# A nanobody interface with a Clostridium PTS transporter subunit

## The starting design and its site

The starting design was a nanobody (VHH) modelled with all three CDR loops against a largely helical surface of the PTS N-acetylglucosamine transporter subunit IIBC from Clostridium. The target sequence may represent one domain of that protein.

Target sequence: MKVRKYLIISHNKLAEGMKNTVEFFSGENKELYFINCYIDNEPVGEKLKRFIQKLNYGDELIIFTDLIGGSVNQEAIKLLGQDKIHVISGFNLALVLEVLLLDKDSKLDEEIPLIVEKARKNICYMNTYKFEVEDED

Starting nanobody: QVQLQESGGGLVQPGGSLRLSCAASGSIKGIILMGWYRQAPGKQRELVAAITSNGNTDYADSVKGRFTISRDNAKNTVYLQMNSLKPEDTAVYYCTAFSVLDAREYWGQGTQVTVSS

Structure prediction before any mutation:
């Protein structure tokens, strides 16, 4: 049976912090995993390989990586030749939460680009942010 | 779009209790946080209580131990049980809901709570 799995992988404990924060809002998700890299002597590539080897045939995997072009991201994108693997860089809380809310039937290759574009637009420098509608209190 | 419908406000004597309800409807899938704000005449709105979809809560210091926020996920409804009410609790109480999918906070129309002899 197809299962959609989610992996947050980062330099240091950012991945663990994001999983904990997601669970704070939405509760435990047994298909949400994390890998903290550069906290021990095991290389990023070996940690990722070990996780991938545990996937069942037909599973979908969405990988959230921190810095685009960084070593964690570079190891993850080596997997892009495999069907059903999706990699996102530069995750934030809203992006992760939105991806987790996708229906299990959704087409990830159609939905993920839309969510990423929305997440990019919602990163704002609030000191110059312009609201489009005048509000009265 | 999310619609919030509050109920349960009214007039009560000091030391009394009220229970506010807020039912959420519409595009509720993205709601991750609900809560209550209040605004007294001439004052700014202040957070009273908040609850995440997982049930984690937070309270303003002025209401801790007297107010309890809770939720019924099946009905998409949050409640504010207000005990030991004081005159300074008099305000319009607004239900709020934050949707991560809509990237915005929705507000109810408010319900008046008046604590007076």
């Amino acid at each position: 049976m197809k299962v959609r799995k989610y992996l947050i992988i980062s330099h240091n404990k950012l991945a663990e912090g994001m999983k904990n924060t997601v669970e704070f809002f939405s509760g435990e998700n047994k298909e949400l995993y994390f890998i903290n890299c550069y906290i021990d002597n095991e290389p990023v590539g070996e940690k990722l390989k070990r996780f991938i080897q545990k996937l069942n045939y037909g599973d979908e995997l969405i990988i959230f990586t921190d810095l685009i072009g960084g070593s964690v991201n570079q190891e993850a994108i080596k997997l892009l030749g495999q069907d059903k693997i999706h990699v996102i860089s530069g995750f934030n809380l809203a992006l992760v939460l939105e991806v987790l809310l996708l229906d299990k039937d959704s087409k990830l290759d159609e939905e993920i680009p839309l969510i990423v574009e929305k997440a990019r637009k919602n990163i704002c420098y609030m000191n110059t942010y312009k609201f489009e509608v005048e509000d009265e209190d | 779009q999310v619609q919030l419908q509050e109920s349960g406000g009214g007039l009560v004597q000091p030391g009394g209790s009220l229970r506010l309800s807020c039912a959420a409807s519409g595009s509720i899938k993205g709601i991750i946080l609900m809560g209550w704000y209040r605004q007294a005449p001439g004052k700014q709105r202040e957070l009273v209580a908040a609850i995440t979809s997982n049930g984690n809560t937070d309270y303003a210091d002025s209401v801790k131990g007297r107010f309890t926020i809770s939720r019924d996920n099946a009905k998409n409804t949050v409640y504010l049980q207000m005990n030991s009410l004081k005159p300074e609790d008099t305000a319009v109480y607004y239900c709020t809901a934050f949707s991560v999918l809509d990237a915005r906070e929705y507000w109810g129309q408010g319900t008046q709570v008046t604590v007076s002899s």

Residues are numbered sequentially along each chain, not by an antibody scheme. All structures and outcomes described here were computational predictions, and none was measured in a laboratory.

In CDR1, K29 formed a salt bridge with target D103, lay against target L101 and hydrogen-bonded to its backbone, while binder I32 rested on target F25. CDR2 covered target E23 to G27, where a helix gives way to a loop. Binder T52 and N56 hydrogen-bonded to the backbone of target F24, binder S53 and N54 made main-chain hydrogen bonds with target F25, and N54 also reached the backbone of target E23. In CDR3, V100 sat on target A94 and L97. Binder L101 lay against target E98 and L101, and its backbone hydrogen-bonded to target K118.

Each round applied a set of changes to the working design, meaning the best nanobody up to that point. Changes always refer to binder residues.

## CDR2 at target E23 to G27, and the flanking loops

In round 1, I32->V/N54->Q/N56->H was predicted to impair binding. The variant could not be placed reliably on the target, so its contacts were unknown. Valine shortened the side chain resting on target F25, and glutamine lengthened the one bonded to the backbone of target E23. Either may have loosened the fit.

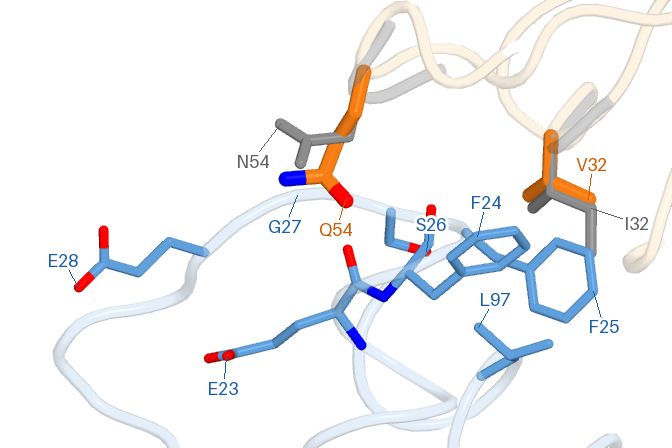
N54->Q and I32->V beside target E23 to E28 and L97, with old side chains in gray, new ones in orange and target residues in blue. Each close-up shows one of several predicted models, with close polar atoms joined by dashes; the text goes by what most predictions agree on, which may be fewer bonds.

Round 2 tested G30->P/I32->M/S53->A, and predicted binding was reduced. No dependable model of the complex emerged. Binder G30 had only grazed target L101, but proline could have restricted the shape of CDR1, and methionine put a more flexible chain against target F25. Alanine could in principle have kept the main-chain bond made by binder S53.

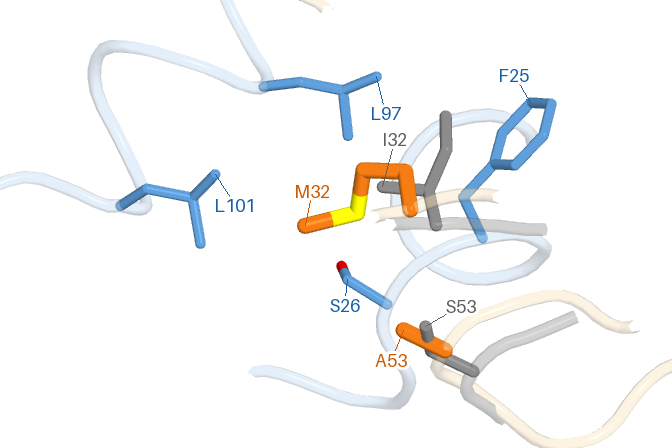
I32->M and S53->A near target F25, S26, L97 and L101.

K29->R/T52->Q/N54->R/L101->I, in round 3, was predicted to impair binding severely. The nanobody's position became uncertain. Binder T52 and N54 had used short polar side chains to bond to the target backbone, and the longer replacements may not have fitted at such close range.

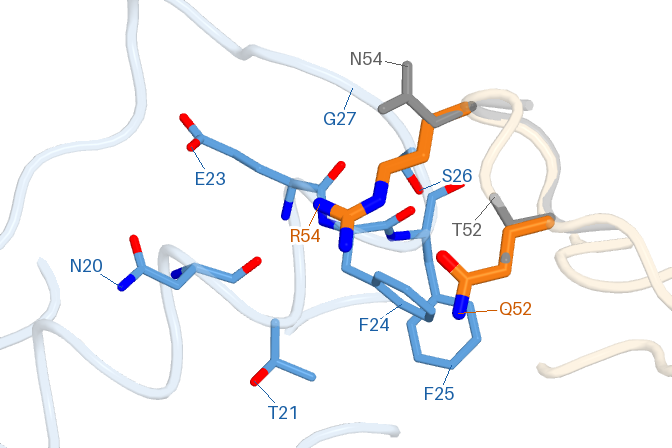
N54->R and T52->Q, overlaid on the earlier design's pose, with target N20, T21 and E23 to G27.

With K29->L/N54->T/L101->I in round 4, predicted binding fell. Although there was no trustworthy structure to inspect, leucine could not have preserved the salt bridge from binder K29 to target D103. Threonine and isoleucine also introduced branching next to main-chain groups that had bonded to the target.

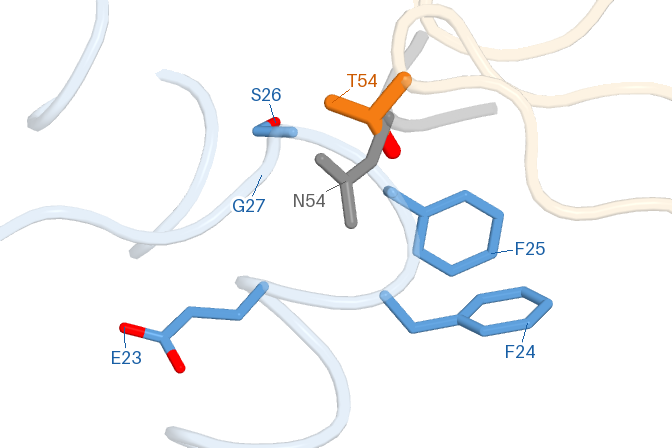
N54->T alongside target E23 to G27.

Round 5 paired N56->K/V100->L and lowered predicted binding. The model settled on no clear arrangement. Lysine may have been too long to keep the bond to the backbone of target F24, or leucine too large for the space over target A94 and L97.

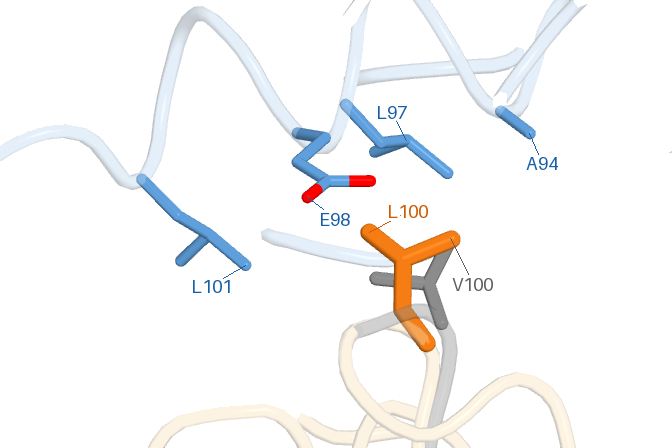
V100->L facing target A94, L97, E98 and L101.

In round 6, S53->R/N54->D was predicted to weaken binding. The complex was again poorly defined. If binder N54 had donated its hydrogen bond to the carbonyl of target E23, a charged aspartate could not have done the same, and the arginine added bulk beside target F25. The starting sequence remained the working design.

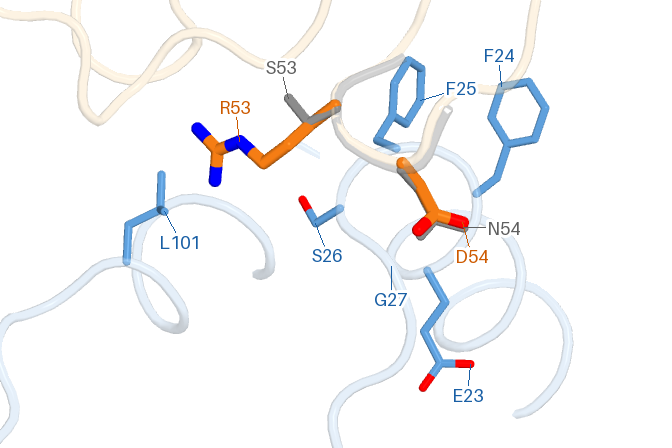
N54->D and S53->R with target E23 to G27 and L101.

Round 7 introduced S53->T/N54->S/N56->H/A103->Y, and predicted binding improved. Binder T53 and H56 kept their predecessors' contacts. Binder S54 retained the main-chain bond to target F25 and the contact with S26, but bonded to the backbone of F24 instead of E23 and no longer reached G27. In CDR3, where A103 had only brushed target N122, tyrosine spread across target A94, K118 and N122. An aromatic ring can cover both a small hydrophobic residue and the aliphatic stem of a lysine, making this a plausible, though not isolated, source of the gain. All four changes were carried forward.

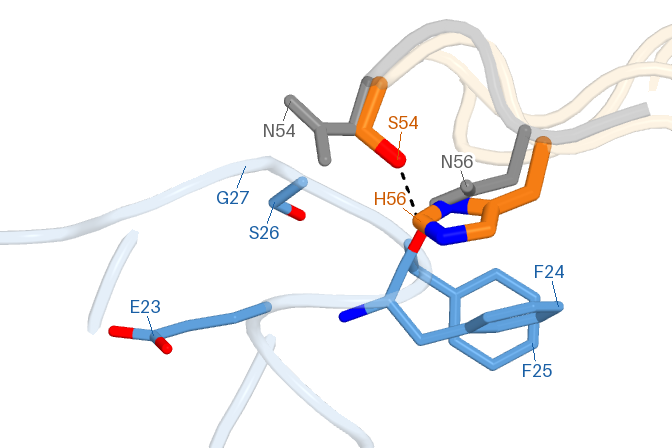
N54->S and N56->H next to target E23 to G27.

In round 8, S54->R/H56->G/L101->S/Y103->Q sharply reduced predicted binding. No reliable placement was found. The variant had lost the side chains that covered target F24, E98 and L101, as well as the ring over target A94, so a broad loss of packing was a likely cause.

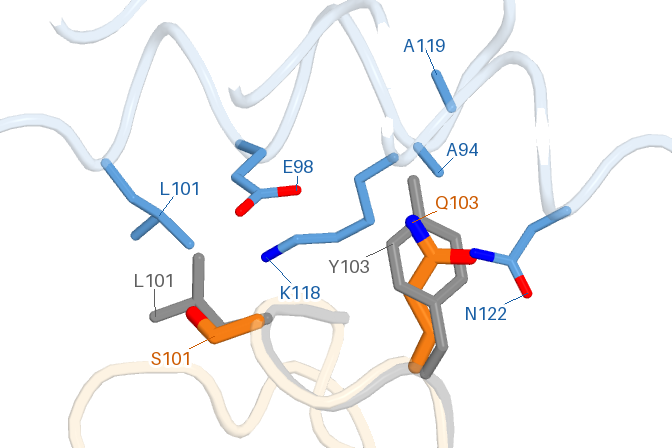
Y103->Q and L101->S among target A94, E98, L101, K118 and N122.

T53->R/S54->L/Y103->F, tested in round 9, was predicted to impair binding greatly. Its contacts could not be assigned. Phenylalanine preserved the ring that had lain on target A94, K118 and N122, which made crowding in CDR2 the more obvious suspect, although the missing hydroxyl may also have mattered.

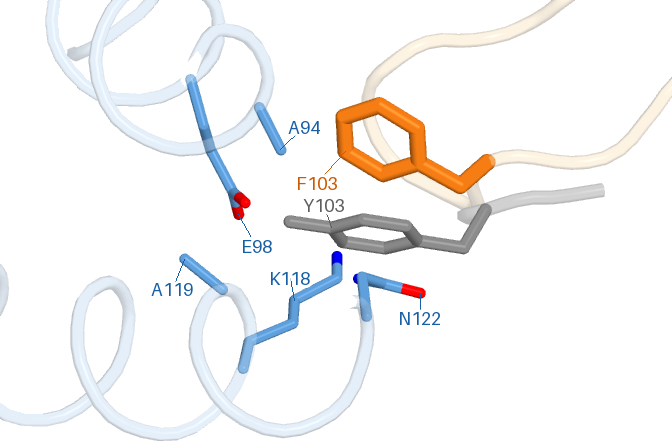
Y103->F beside target A94, E98, K118, A119 and N122.

Round 10 combined S54->G/S99->D/Y103->A, and predicted binding declined. Binder G54 kept only the main-chain bond to target F25, giving up the bond to F24 and the contact with S26. Binder A103 scarcely reached target N122, and binder position 99 made no lasting contact as either serine or aspartate. The smaller contact surface was consistent with the decline.

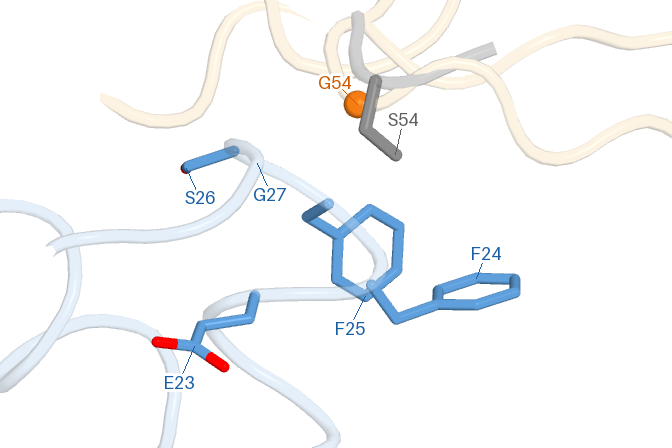
S54->G with target E23 to G27.

In round 11, G30->V/T53->S caused a large drop in predicted binding. The variant had no well-defined position, and the earlier contacts did not explain why. Binder G30 had hardly met target L101, and serine at binder position 53 had supported the bond to target F25 in the starting design.

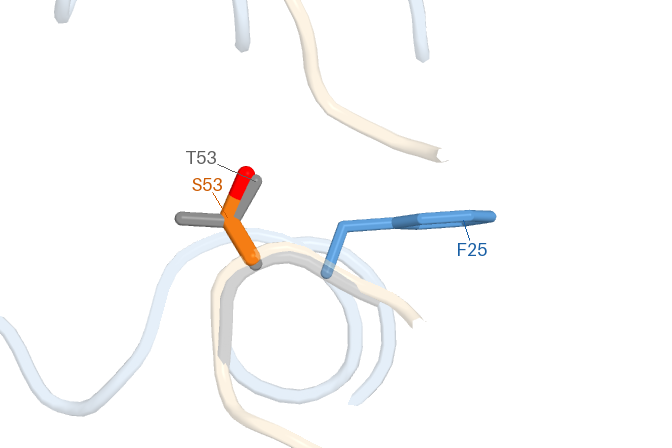
T53->S next to target F25.

S54->A/H56->N, in round 12, was predicted to improve binding. Binder A54 kept the main-chain bond to target F25 and still touched S26, but lost the hydrogen bond to F24. The restored binder N56 engaged target F24 just as histidine had. No new contact accounted for the gain, though the serine hydroxyl appeared dispensable in this setting. Both changes entered the working design.

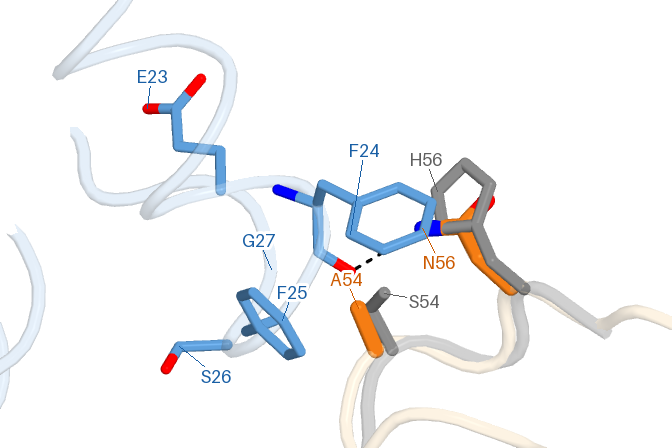
S54->A and H56->N against target E23 to G27.

## CDR1 and CDR3 around target E98, and the adjoining CDR2 contacts

Round 13 applied G30->Y/L101->R, and predicted binding increased. Where glycine had offered almost no surface, binder Y30 lay against target E98 and L101. Binder R101 gave up leucine's contact with target L101, but still rested on target E98, now with a salt bridge, and kept its backbone bond to target K118. The ring may thus have taken over the hydrophobic contact while arginine paired with the acid, at the possible cost of placing a positive charge near target K118.

Elsewhere, binder K29 settled against target L102 and D103, while contacts from binder A54 to target S26 and from binder Y103 to target E98 lapsed. This variant became the working design.

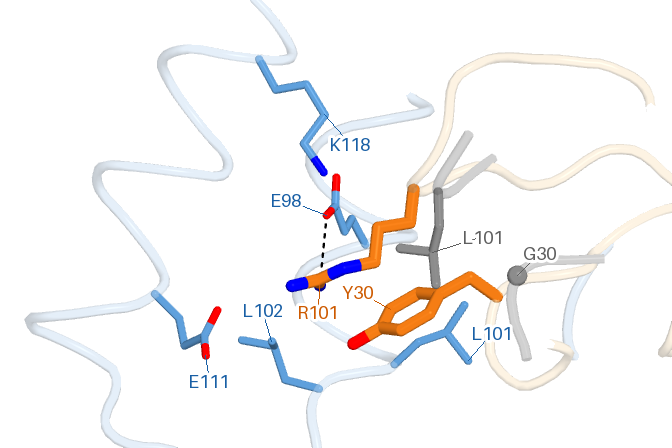
L101->R and G30->Y with target E98, L101, L102, E111 and K118.

In round 14, K29->R/T52->L/T53->L was predicted to impair binding. Binder R29 preserved the salt bridge to target D103 and the bond to the backbone of target L101. Binder L52 still covered target F24 and F25 but lacked threonine's hydrogen bond to F24, and binder N56 lost its hold on F24 as well. New packing, from binder L53 and A54 onto target S26 and from binder V100 onto target E98, apparently did not make up for these polar anchors.

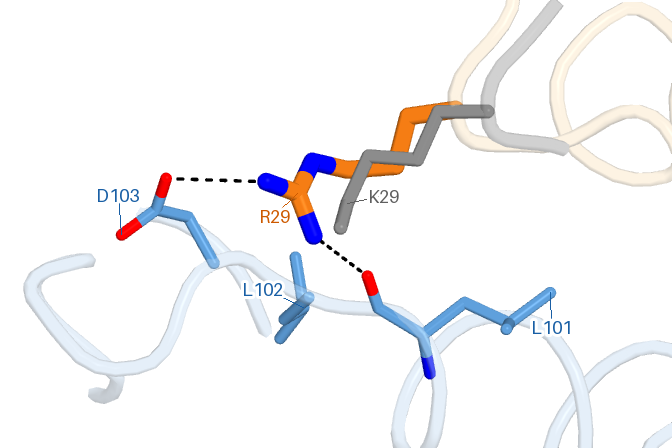
K29->R near target L101, L102 and D103.

With T52->F/R101->N/Y103->T in round 15, predicted binding was much reduced. No credible complex was obtained. The changes removed the hydroxyl facing target F24, the charge paired with target E98 and the ring over target A94, K118 and N122, and any of these losses could have contributed.

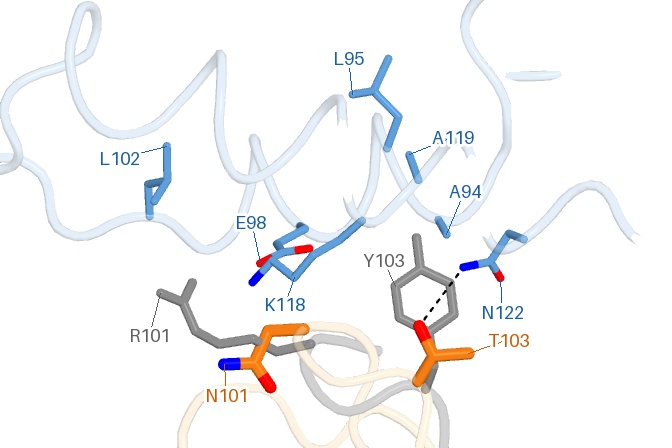
R101->N and Y103->T facing target A94, L95, E98, K118 and N122.

Round 16 tested Y30->G/A54->N/R101->L/Y103->A, which was predicted to weaken binding substantially. These reversions left T53 as the only difference from the starting nanobody. Binder N54 regained its contacts with target E23, S26 and G27, and binder L101 again met target L101. However, both aromatic contacts and the salt bridge to target E98 disappeared, and binder K29 no longer lay against target L102 and D103. The richer CDR2 network seemed to be worth less than what CDR1 and CDR3 had lost.

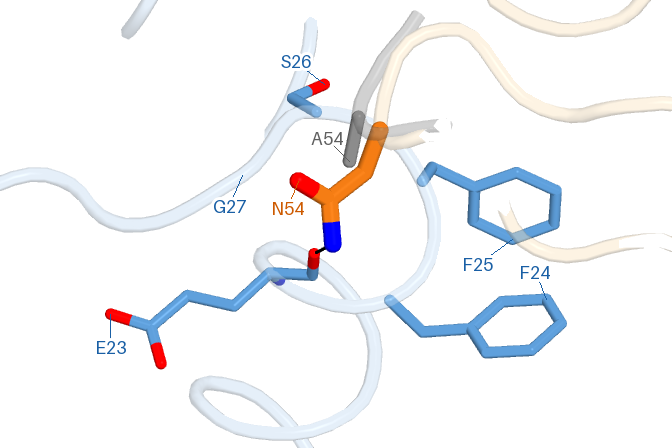
A54->N alongside target E23 to G27.

In round 17, Y30->F/F98->Y/D102->T improved predicted binding. Binder F30 covered target E98 and L101 as tyrosine had, suggesting that the ring sufficed, and binder V100 gained contact with target E98. Binder positions 98 and 102 had no persistent contact with the target before or after. They may have adjusted the shape of CDR3, or removing the aspartate may have eased repulsion from nearby target acids, but the contacts did not settle the cause. All three changes were kept.

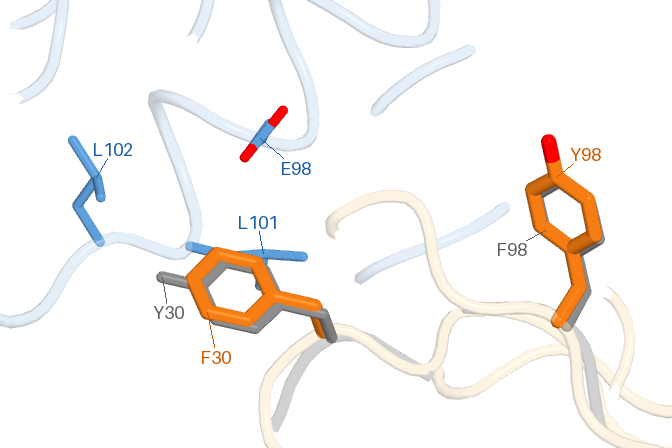
Y30->F and F98->Y with target E98, L101 and L102.

## The interface as a whole

The working design after round 17 was the best overall. Its interface was modelled with confidence, and its predicted binding was far better than that of the starting nanobody.

Final nanobody: QVQLQESGGGLVQPGGSLRLSCAASGSIKFIILMGWYRQAPGKQRELVAAITTAGNTDYADSVKGRFTISRDNAKNTVYLQMNSLKPEDTAVYYCTAYSVRTYREYWGQGTQVTVSS

It carried G30->F/S53->T/N54->A/F98->Y/L101->R/D102->T/A103->Y. In the final model, binder R101 formed salt bridges with target E111 as well as E98, and binder A54 touched target S26.

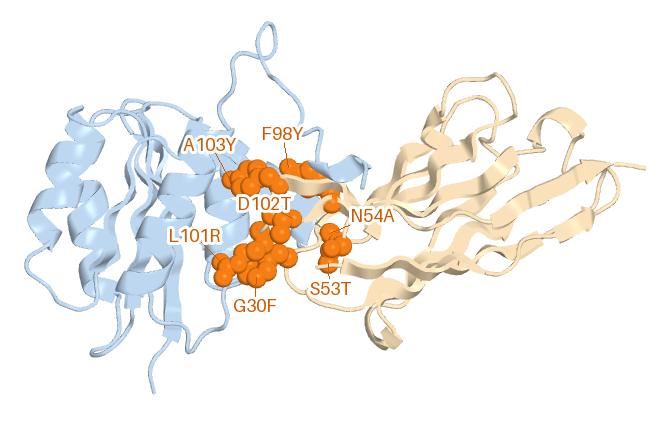
The whole final complex, with the target in pale blue, the binder in pale orange and side chains that differ from the start as orange spheres.

At target F24 to S26, the predictions favored a compact CDR2 that hydrogen-bonded to the target backbone. This meant short polar side chains at binder positions 52 and 56 (threonine and asparagine, with histidine tolerated at 56) and small residues at 53 and 54, whose main chain bonded to target F25. Binder I32 supplied hydrophobic packing on the same phenylalanine.

Across the rest of the site, the predictions favored aromatic packing combined with complementary charge. The preferred binder residues were a ring at position 30 over target E98 and L101, tyrosine at 103 over target A94, K118 and N122, and valine at 100 against target L97. Binder K29 paired with target D103, and binder R101 with target E98 and E111.

The predictions disfavored variants that put bulky or charged side chains at binder positions 52 to 54, removed the rings at 30 and 103, or gave up the positive charges at 29 and 101. Because every round combined changes, these preferences were inferred from groups of substitutions and were not established for any single residue.